# Editing a minibinder against Heat shock protein 15

The target is Heat shock protein 15: MTATTTDDTRVRLDKWLWAARFYKTRNLAKQAIEGGKVHYNSQRTKPGKLVEPGAKVTLRLGWQECIVVVDDISDRRRGAPEAQKLYHETDDSVKRREELSWQRKTMQAAQLPPARRPSKKDRRDIQRFREQNGL

The starting binder: QEFPFFEDLFPAFRFMNDMMDEFQRRRNGEEEEEEEDPELDAAYDAFYLEMDRLAERDEITMEEIMRRFYAFLRSLQ

The two are predicted to dock like this:
């Protein structure tokens, strides 16, 4: 059996992101990478970066950030079960998303005027927010 | 008309991707692998880029994203 130094399964990052179903189109993946919304091993990167198993990919979408680790390489976009085998989300990513979601709920609750009389739960949430912020 | 409730963008966009993939497969025939479709891709690009831009600027709610998503799907008939 001959050893090979060439990786015939090399896949561009923009194609891998599309195959993993993070972006509906390859152009969306390319634009996100070029716009700095995708980092590869914590650094800005280019759409043509060849993806390696074990690499950390950071994705920004709107107000949220997701960090995944590459588990497998593919240039084919298959169904969700197959695509989910290409990566796994890190524990840090889950923690960051939960924190950002909580911060947005807190800010939205403080900014929304009641359209109707608030419920008992709503009143408790508003009071808790005010106490936390010295209001 | 009822919308699924999402608190986070990533699960919501995953749901939207799944539905758009299913729409595309039904429109283009049943296949195990999805193919690029330049005409539909342009429409998908316009929708997603606008939603991401508005969400990044905190100018849109999750409810409105989902409402616009279903309107977008209807426009693709």
């Amino acid at each position: 059996m001959t050893a090979t130094t060439t990786d015939d399964t090399r896949v561009r990052l923009d194609k891998w992101l599309w195959a993993a179903r993070f972006y509906k189109t390859r152009n969306l993946a390319k634009q996100a990478i070029e716009g700095g919304k995708v980092h590869y091993n914590s650094q800005r990167t280019k759409p043509g970066k060849l993806v390696e198993p074990g690499a950390k990919v950071t994705l920004r979408l709107g107000w949220q950030e997701c960090i995944v680790v590459v588990d497998d390489i593919s240039d084919r976009r298959r169904g969700a079960p197959e695509a989910q085998k290409l990566y796994h989300e890190t524990d840090d990513s889950v923690k960051r998303r939960e924190e950002l979601s909580w911060q947005r709920k807190t800010m939205q609750a403080a900014q929304l005027p009641p359209a109707r009389r608030p419920s008992k739960k709503d009143r408790r949430d508003i009071q808790r927010f005010r106490e936390q912020n010295g209001l | 008309q009822e919308f699924p409730f999402f608190e986070d963008l990533f699960p919501a966009f995953r749901f939207m991707n799944d539905m758009m993939d299913e729409f595309q497969r039904r429109r283009n025939g049943e296949e195990e692998e999805e193919e690029e479709d330049p005409e539909l891709d342009a429409a998908y690009d316009a929708f997603y880029l606008e939603m991401d831009r508005l969400a990044e600027r905190d100018e849109i709610t999750m409810e409105e994203i989902m409402r616009r998503f279903y309107a977008f799907l209807r426009s693709l008939q």

All structures and changes in binding described here are computed, not measured.

## Tyrosine in place of Phe13, glutamine in place of Met62

The binder's Phe13, in helix 1, rests on target Leu61, and its Met62, in helix 3, on target Trp63. The edits bring a large predicted loss. The binder shifts, and neither new residue holds a steady contact. Polar glutamine may suit the tryptophan ring poorly, though the two effects cannot be separated.

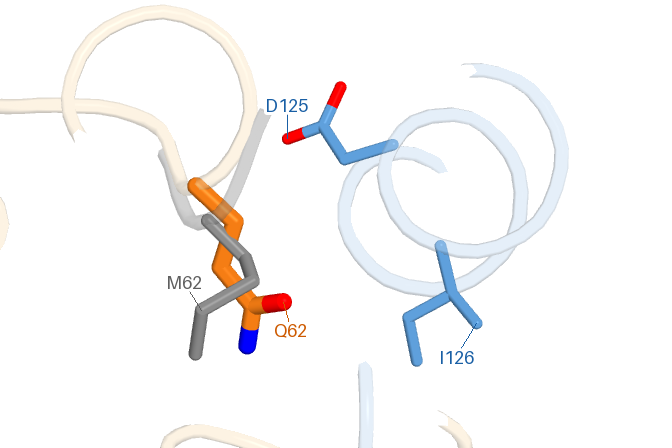
Glutamine (orange) in place of Met62 (gray), with target Asp125 and Ile126 (blue), the old binder overlaid on the new pose. Only one of the repeated predictions is pictured each time, with dashes for its possible hydrogen bonds; a bond that most other predictions lack is treated as absent in the text.

## Phenylalanine in place of Arg14 and Tyr48, tyrosine in place of Glu33

Binder Arg14, in helix 1, grazes target Tyr87; Glu33, in a loop, pairs with target Arg76 and Arg78; Tyr48, in helix 2, lies against target Lys24 and Leu28. The modelled interface improves, making this the best design so far.

In a shifted pose, Phe14 meets target Arg21 and Phe22, while Phe48 fits against target Tyr23, Leu28 and Leu61. Tyr33 has no stable partner, so the added hydrophobic packing plausibly outweighs the lost salt bridges.

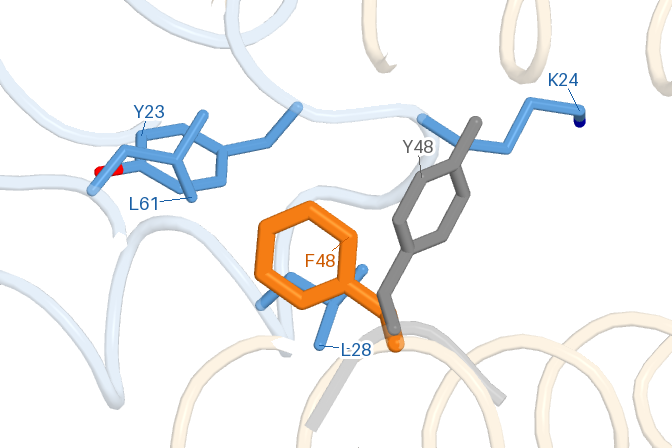
Phenylalanine in place of Tyr48, with target Tyr23, Lys24, Leu28 and Leu61.

## Proline in place of Leu9, leucine in place of Phe48

Binder Leu9, in helix 1, touches target Leu61, Gly62 and Trp63, and its backbone hydrogen-bonds to Gln64. Binder Phe48 sits against target Tyr23, Leu28 and Leu61. The pair is predicted to be neutral and is not kept. Pro9 preserves the packing but not the bond, and Leu48 only brushes target Leu28. New contacts elsewhere in the shifted pose may compensate.

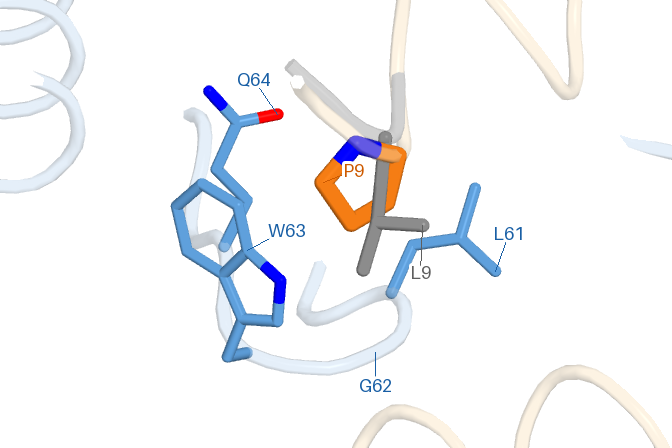
Proline in place of Leu9, with target Leu61 through Gln64, the old binder overlaid on the new pose.

## Glutamine in place of Glu56, leucine in place of Asp58

The binder's Glu56, in helix 2, and Asp58, in the following loop, form salt bridges with target Lys37 and Arg104 respectively. Predicted binding is sharply reduced. The variant cannot be placed reliably on the target, suggesting that at least one of these negative charges helps position it.

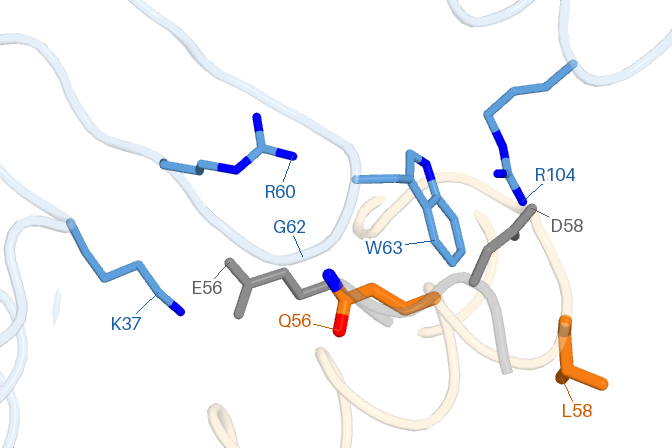
Glutamine in place of Glu56 and leucine in place of Asp58, overlaid on the earlier pose, with target Lys37 and Arg104.

## Leucine in place of Phe14, glutamine in place of Met20

Along binder helix 1, Phe14 contacts target Arg21 and Phe22, and Met20 leans on target Lys24. A large predicted loss follows, with no dependable bound arrangement. Glutamine may cover the lysine's hydrocarbon stem less well than methionine, but this variant isolates neither edit.

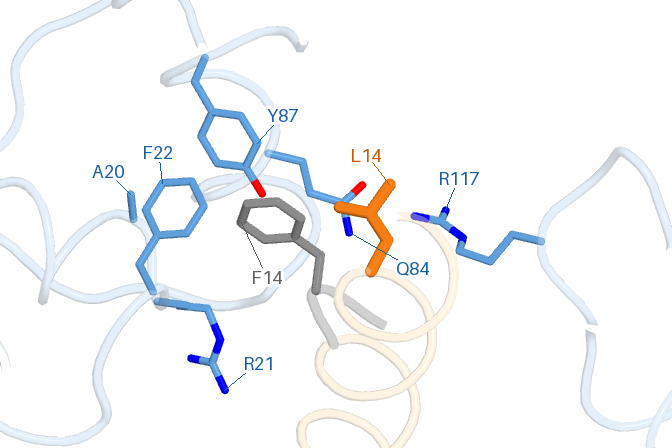
Leucine in place of Phe14, with target Arg21, Phe22 and Tyr87.

## Valine in place of Phe10, tyrosine in place of Phe13

In binder helix 1, Phe10 spans target Leu59, Leu61 and Gln64 through Cys66, while Phe13 touches target Leu61. The result is a predicted gain, and both edits carry forward.

Val10 contacts target Leu61, Gln64 and Arg97, and its backbone hydrogen-bonds to Gln64, perhaps because a smaller side chain allows a closer approach. Tyr13 stays on target Leu61. Its acceptance here points to glutamine at binder position 62 as the first variant's likelier problem.

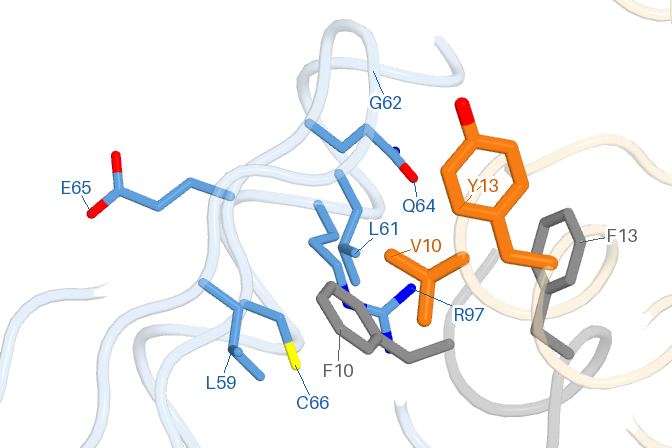
Valine in place of Phe10 and tyrosine in place of Phe13, with target Leu61, Gln64 and Arg97.

## Arginine in place of Pro11, isoleucine in place of Leu49, phenylalanine in place of Asp52

Binder Pro11 skims target Arg97. In helix 2, Leu49 touches target Leu28, and Asp52 bonds with target Lys37 and the Gly62 backbone. The modelled interface deteriorates badly.

The binder moves, with Ile49 still on target Leu28 and Phe52 on target Leu61. Arg11 lies near the target's similarly charged Arg97. That repulsion and the loss of aspartate's polar bonds are both plausible causes.

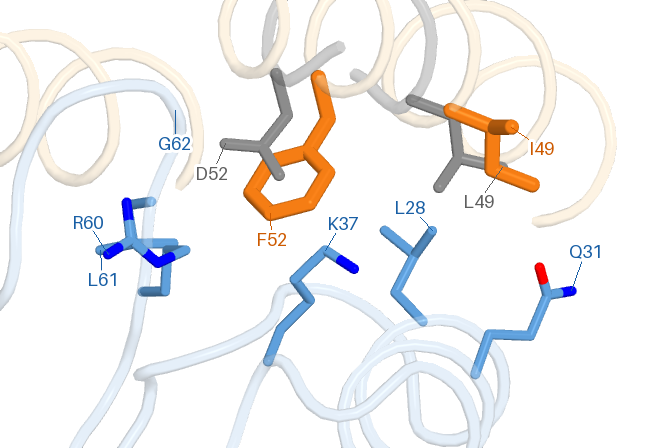
Phenylalanine in place of Asp52 and isoleucine in place of Leu49, with target Leu28, Lys37 and Leu61.

## Isoleucine in place of Phe14, asparagine in place of Asp45

Binder Phe14 covers target Arg21 and Phe22, while Asp45, in helix 2, hydrogen-bonds to target Thr25 and Asn27. These edits are predicted to be strongly deleterious. No trustworthy pose emerges, so contacts offer no explanation. Isoleucine's branching near the backbone may fit poorly, or uncharged asparagine may accept hydrogen bonds less well.

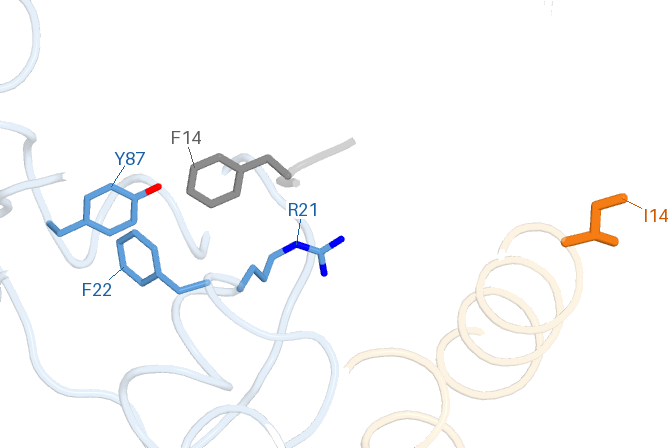
Isoleucine in place of Phe14, overlaid on the earlier pose, with target Arg21, Phe22 and Tyr87.

## Tryptophan in place of Phe48, asparagine in place of Ala55

On binder helix 2, Phe48 meets target Tyr23 and Leu28, and Ala55 nestles against target Gly62 and Trp63. Predicted binding falls steeply. The binder docks differently, with neither new residue steadily engaged. Both side chains grow, so crowding at either site is a reasonable inference.

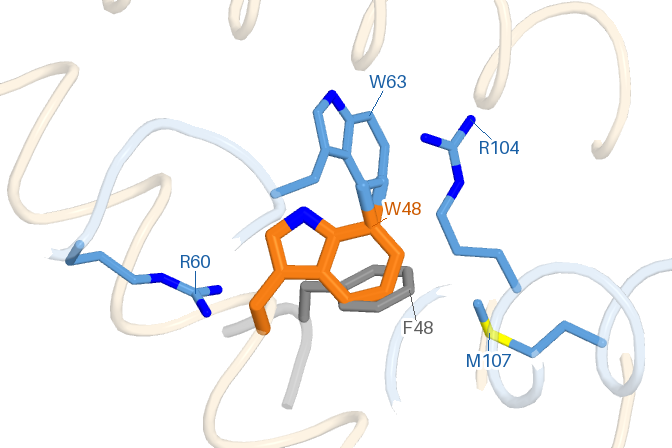
Tryptophan in place of Phe48, with target Arg60, Trp63 and Arg104, the old binder overlaid on the new pose.

## Methionine in place of Ala55, glycine in place of Asp58, phenylalanine in place of Met62

The binder's Ala55 and Met62 both touch target Trp63, and its Asp58 pairs with target Arg104. This variant shows a large predicted loss, and its placement is uncertain. Extra bulk around the tryptophan, a missing charge or a looser loop could each contribute.

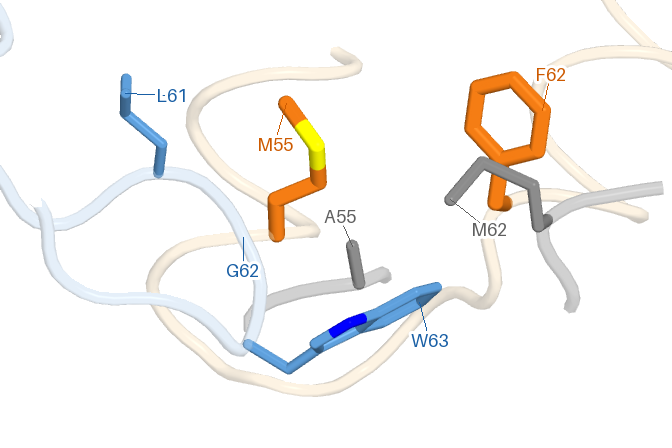
Methionine in place of Ala55 and phenylalanine in place of Met62, overlaid on the earlier pose, with target Leu61 through Trp63.

## Methionine in place of Tyr44, glutamine in place of Glu56

Binder Tyr44, in helix 2, lies across target Lys24 and Leu28, and Glu56 pairs with target Lys37. Predicted binding is greatly reduced, and no convincing complex forms. Glutamine at binder position 56 has now accompanied two large losses, which casts suspicion on it, although losing the tyrosine ring may also matter.

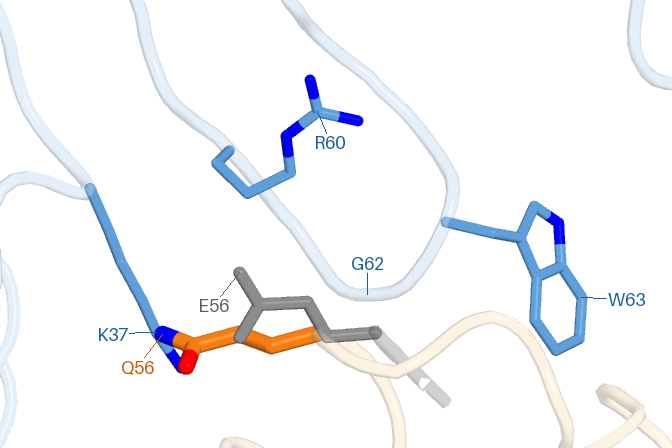
Glutamine in place of Glu56, overlaid on the earlier pose, with target Lys37 and Arg60.

## Leucine in place of Glu7, proline in place of Phe48

Glu7, in the binder's opening loop, forms a salt bridge with target Lys105 and a backbone hydrogen bond to Ser101. Binder Phe48 touches target Tyr23 and Leu28. The modelled interface deteriorates severely.

Leu7 keeps the hydrogen bond but merely rests against the lysine. Pro48 retains only target Leu28, and the binder's backbone bonds to target Gln64 disappear. Proline within helix 2 is the likelier culprit, since it tends to disrupt helices.

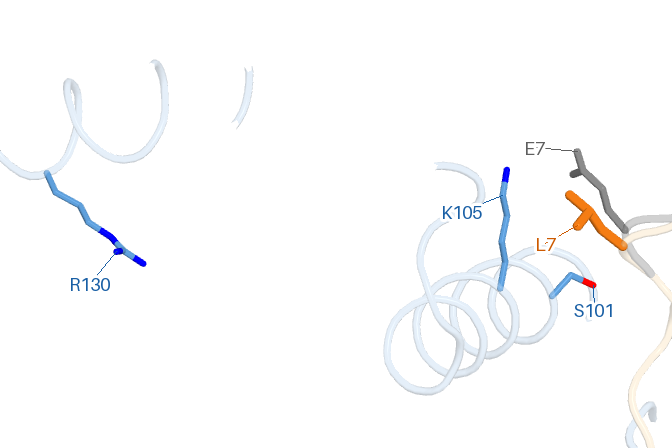
Leucine in place of Glu7, with target Ser101 and Lys105.

## Proline in place of Glu7, threonine in place of Glu30

Binder Glu7 engages target Ser101 and Lys105, whereas Glu30, in the long loop, has no lasting contact. The combination is predicted to be beneficial and becomes the best design so far.

Pro7 keeps the backbone bond to target Ser101, and Thr30 remains unengaged. Binder Tyr33 settles on target Arg77 and Arg78, but hydrogen bonds to target Gln64 are lost. These mixed changes do not clearly explain the gain; proline may usefully stiffen the opening loop.

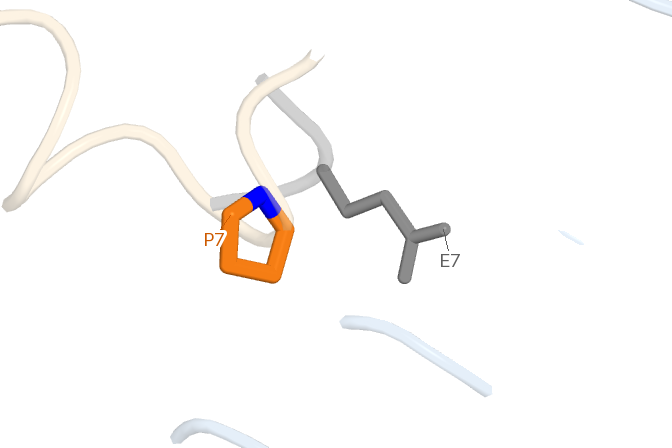
Proline in place of Glu7, the old binder overlaid on the new pose.

## Tyrosine in place of Asp45, threonine in place of Glu56

The binder's Asp45 hydrogen-bonds to target Thr25 and Asn27, and its Glu56 pairs with target Lys37. Predicted binding is essentially unchanged, and the edits are set aside. Tyr45 lies along target Asn27, Leu28 and Gln31, while Thr56 hydrogen-bonds to target Lys37. The new interactions apparently balance the old.

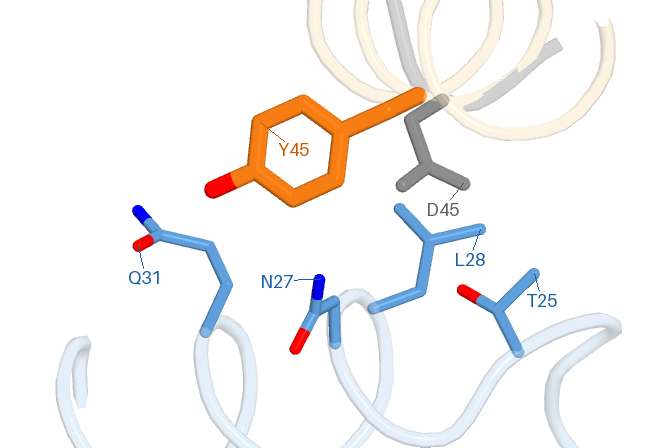
Tyrosine in place of Asp45, with target Thr25, Asn27, Leu28 and Gln31.

## Threonine in place of Pro11, leucine in place of Phe14

Binder Pro11 just reaches target Arg97, and Phe14 contacts target Arg21 and Phe22. The predicted effect is neutral, so neither edit is retained. Thr11 stays peripheral, Leu14 keeps target Phe22, and backbone bonds to target Gln64 return. Leucine seems tolerable here, hinting that glutamine at binder position 20 drove the earlier loss.

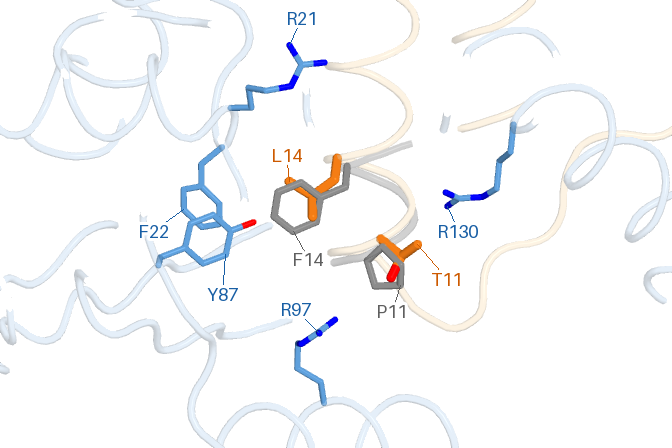
Leucine in place of Phe14 and threonine in place of Pro11, with target Arg21, Phe22 and Arg97.

## Isoleucine in place of Pro4, leucine in place of Asn17, tyrosine in place of Met62

Pro4, in the binder's opening loop, has no regular partner. Asn17, in helix 1, hydrogen-bonds to the target backbone at Arg21 and Phe22, and binder Met62 touches target Trp63. The outcome is a large predicted loss.

In the shifted pose, Leu17 contacts target Phe22 through Lys24, while Ile4 and Tyr62 make no consistent contact. Leucine's inability to form side-chain hydrogen bonds, the lost tryptophan packing, or both may be responsible.

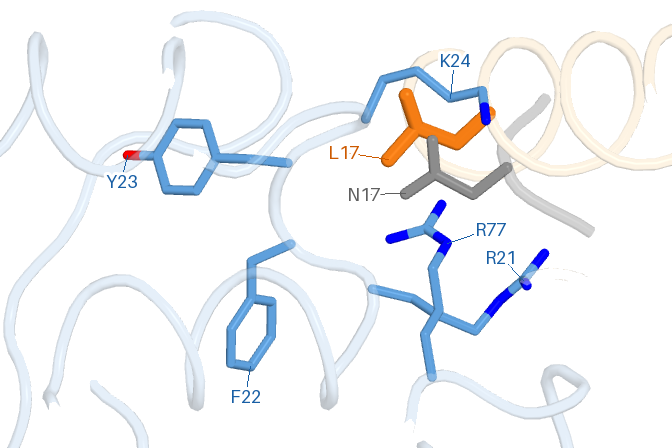
Leucine in place of Asn17, with target Arg21 through Lys24.

## The final design and what the target favors

The best design overall: QEFPFFPDLVPAYFFMNDMMDEFQRRRNGTEEYEEEDPELDAAYDAFFLEMDRLAERDEITMEEIMRRFYAFLRSLQ

It carries Pro7, Val10, Tyr13, Phe14, Thr30, Tyr33 and Phe48, which together give a large predicted gain over the start.

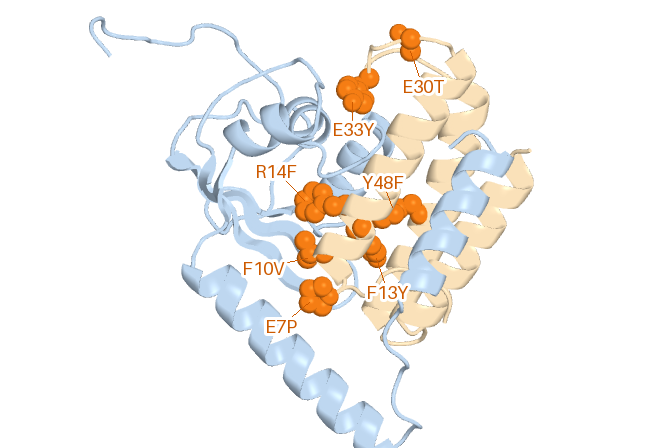
The final complex, with the target pale blue, the binder pale orange and side chains that differ from the start as orange spheres.

The predictions favor hydrophobic packing of the appropriate size, though every variant combines edits, so individual preferences remain inferences. Phenylalanine at binder positions 14 and 48 suits target Phe22, Tyr23 and Leu28, and leucine can be tolerated at either. Binder Leu9, Val10, Tyr13, a small Ala55 and a flexible Met62 cover the target stretch from Leu61 to Gln64, while binder Met20 and Tyr44 lie against target Lys24.

Around this packing, the models favor acidic and hydrogen-bonding side chains: binder Asp52 and Glu56 facing target Lys37, Asp58 facing target Arg104, and Asn17 reaching the target backbone. Binder Asp18 and Asp21 also form salt bridges but are untested. Tyrosine at binder position 45 with threonine at 56 appears an even trade.

On the binder, the predictions discourage glutamine at 20, 56 or 62, aromatic rings at 62, added bulk at 55, tryptophan or proline at 48, nonpolar replacements at 17, 52 or 58, and positive charge near target Arg97.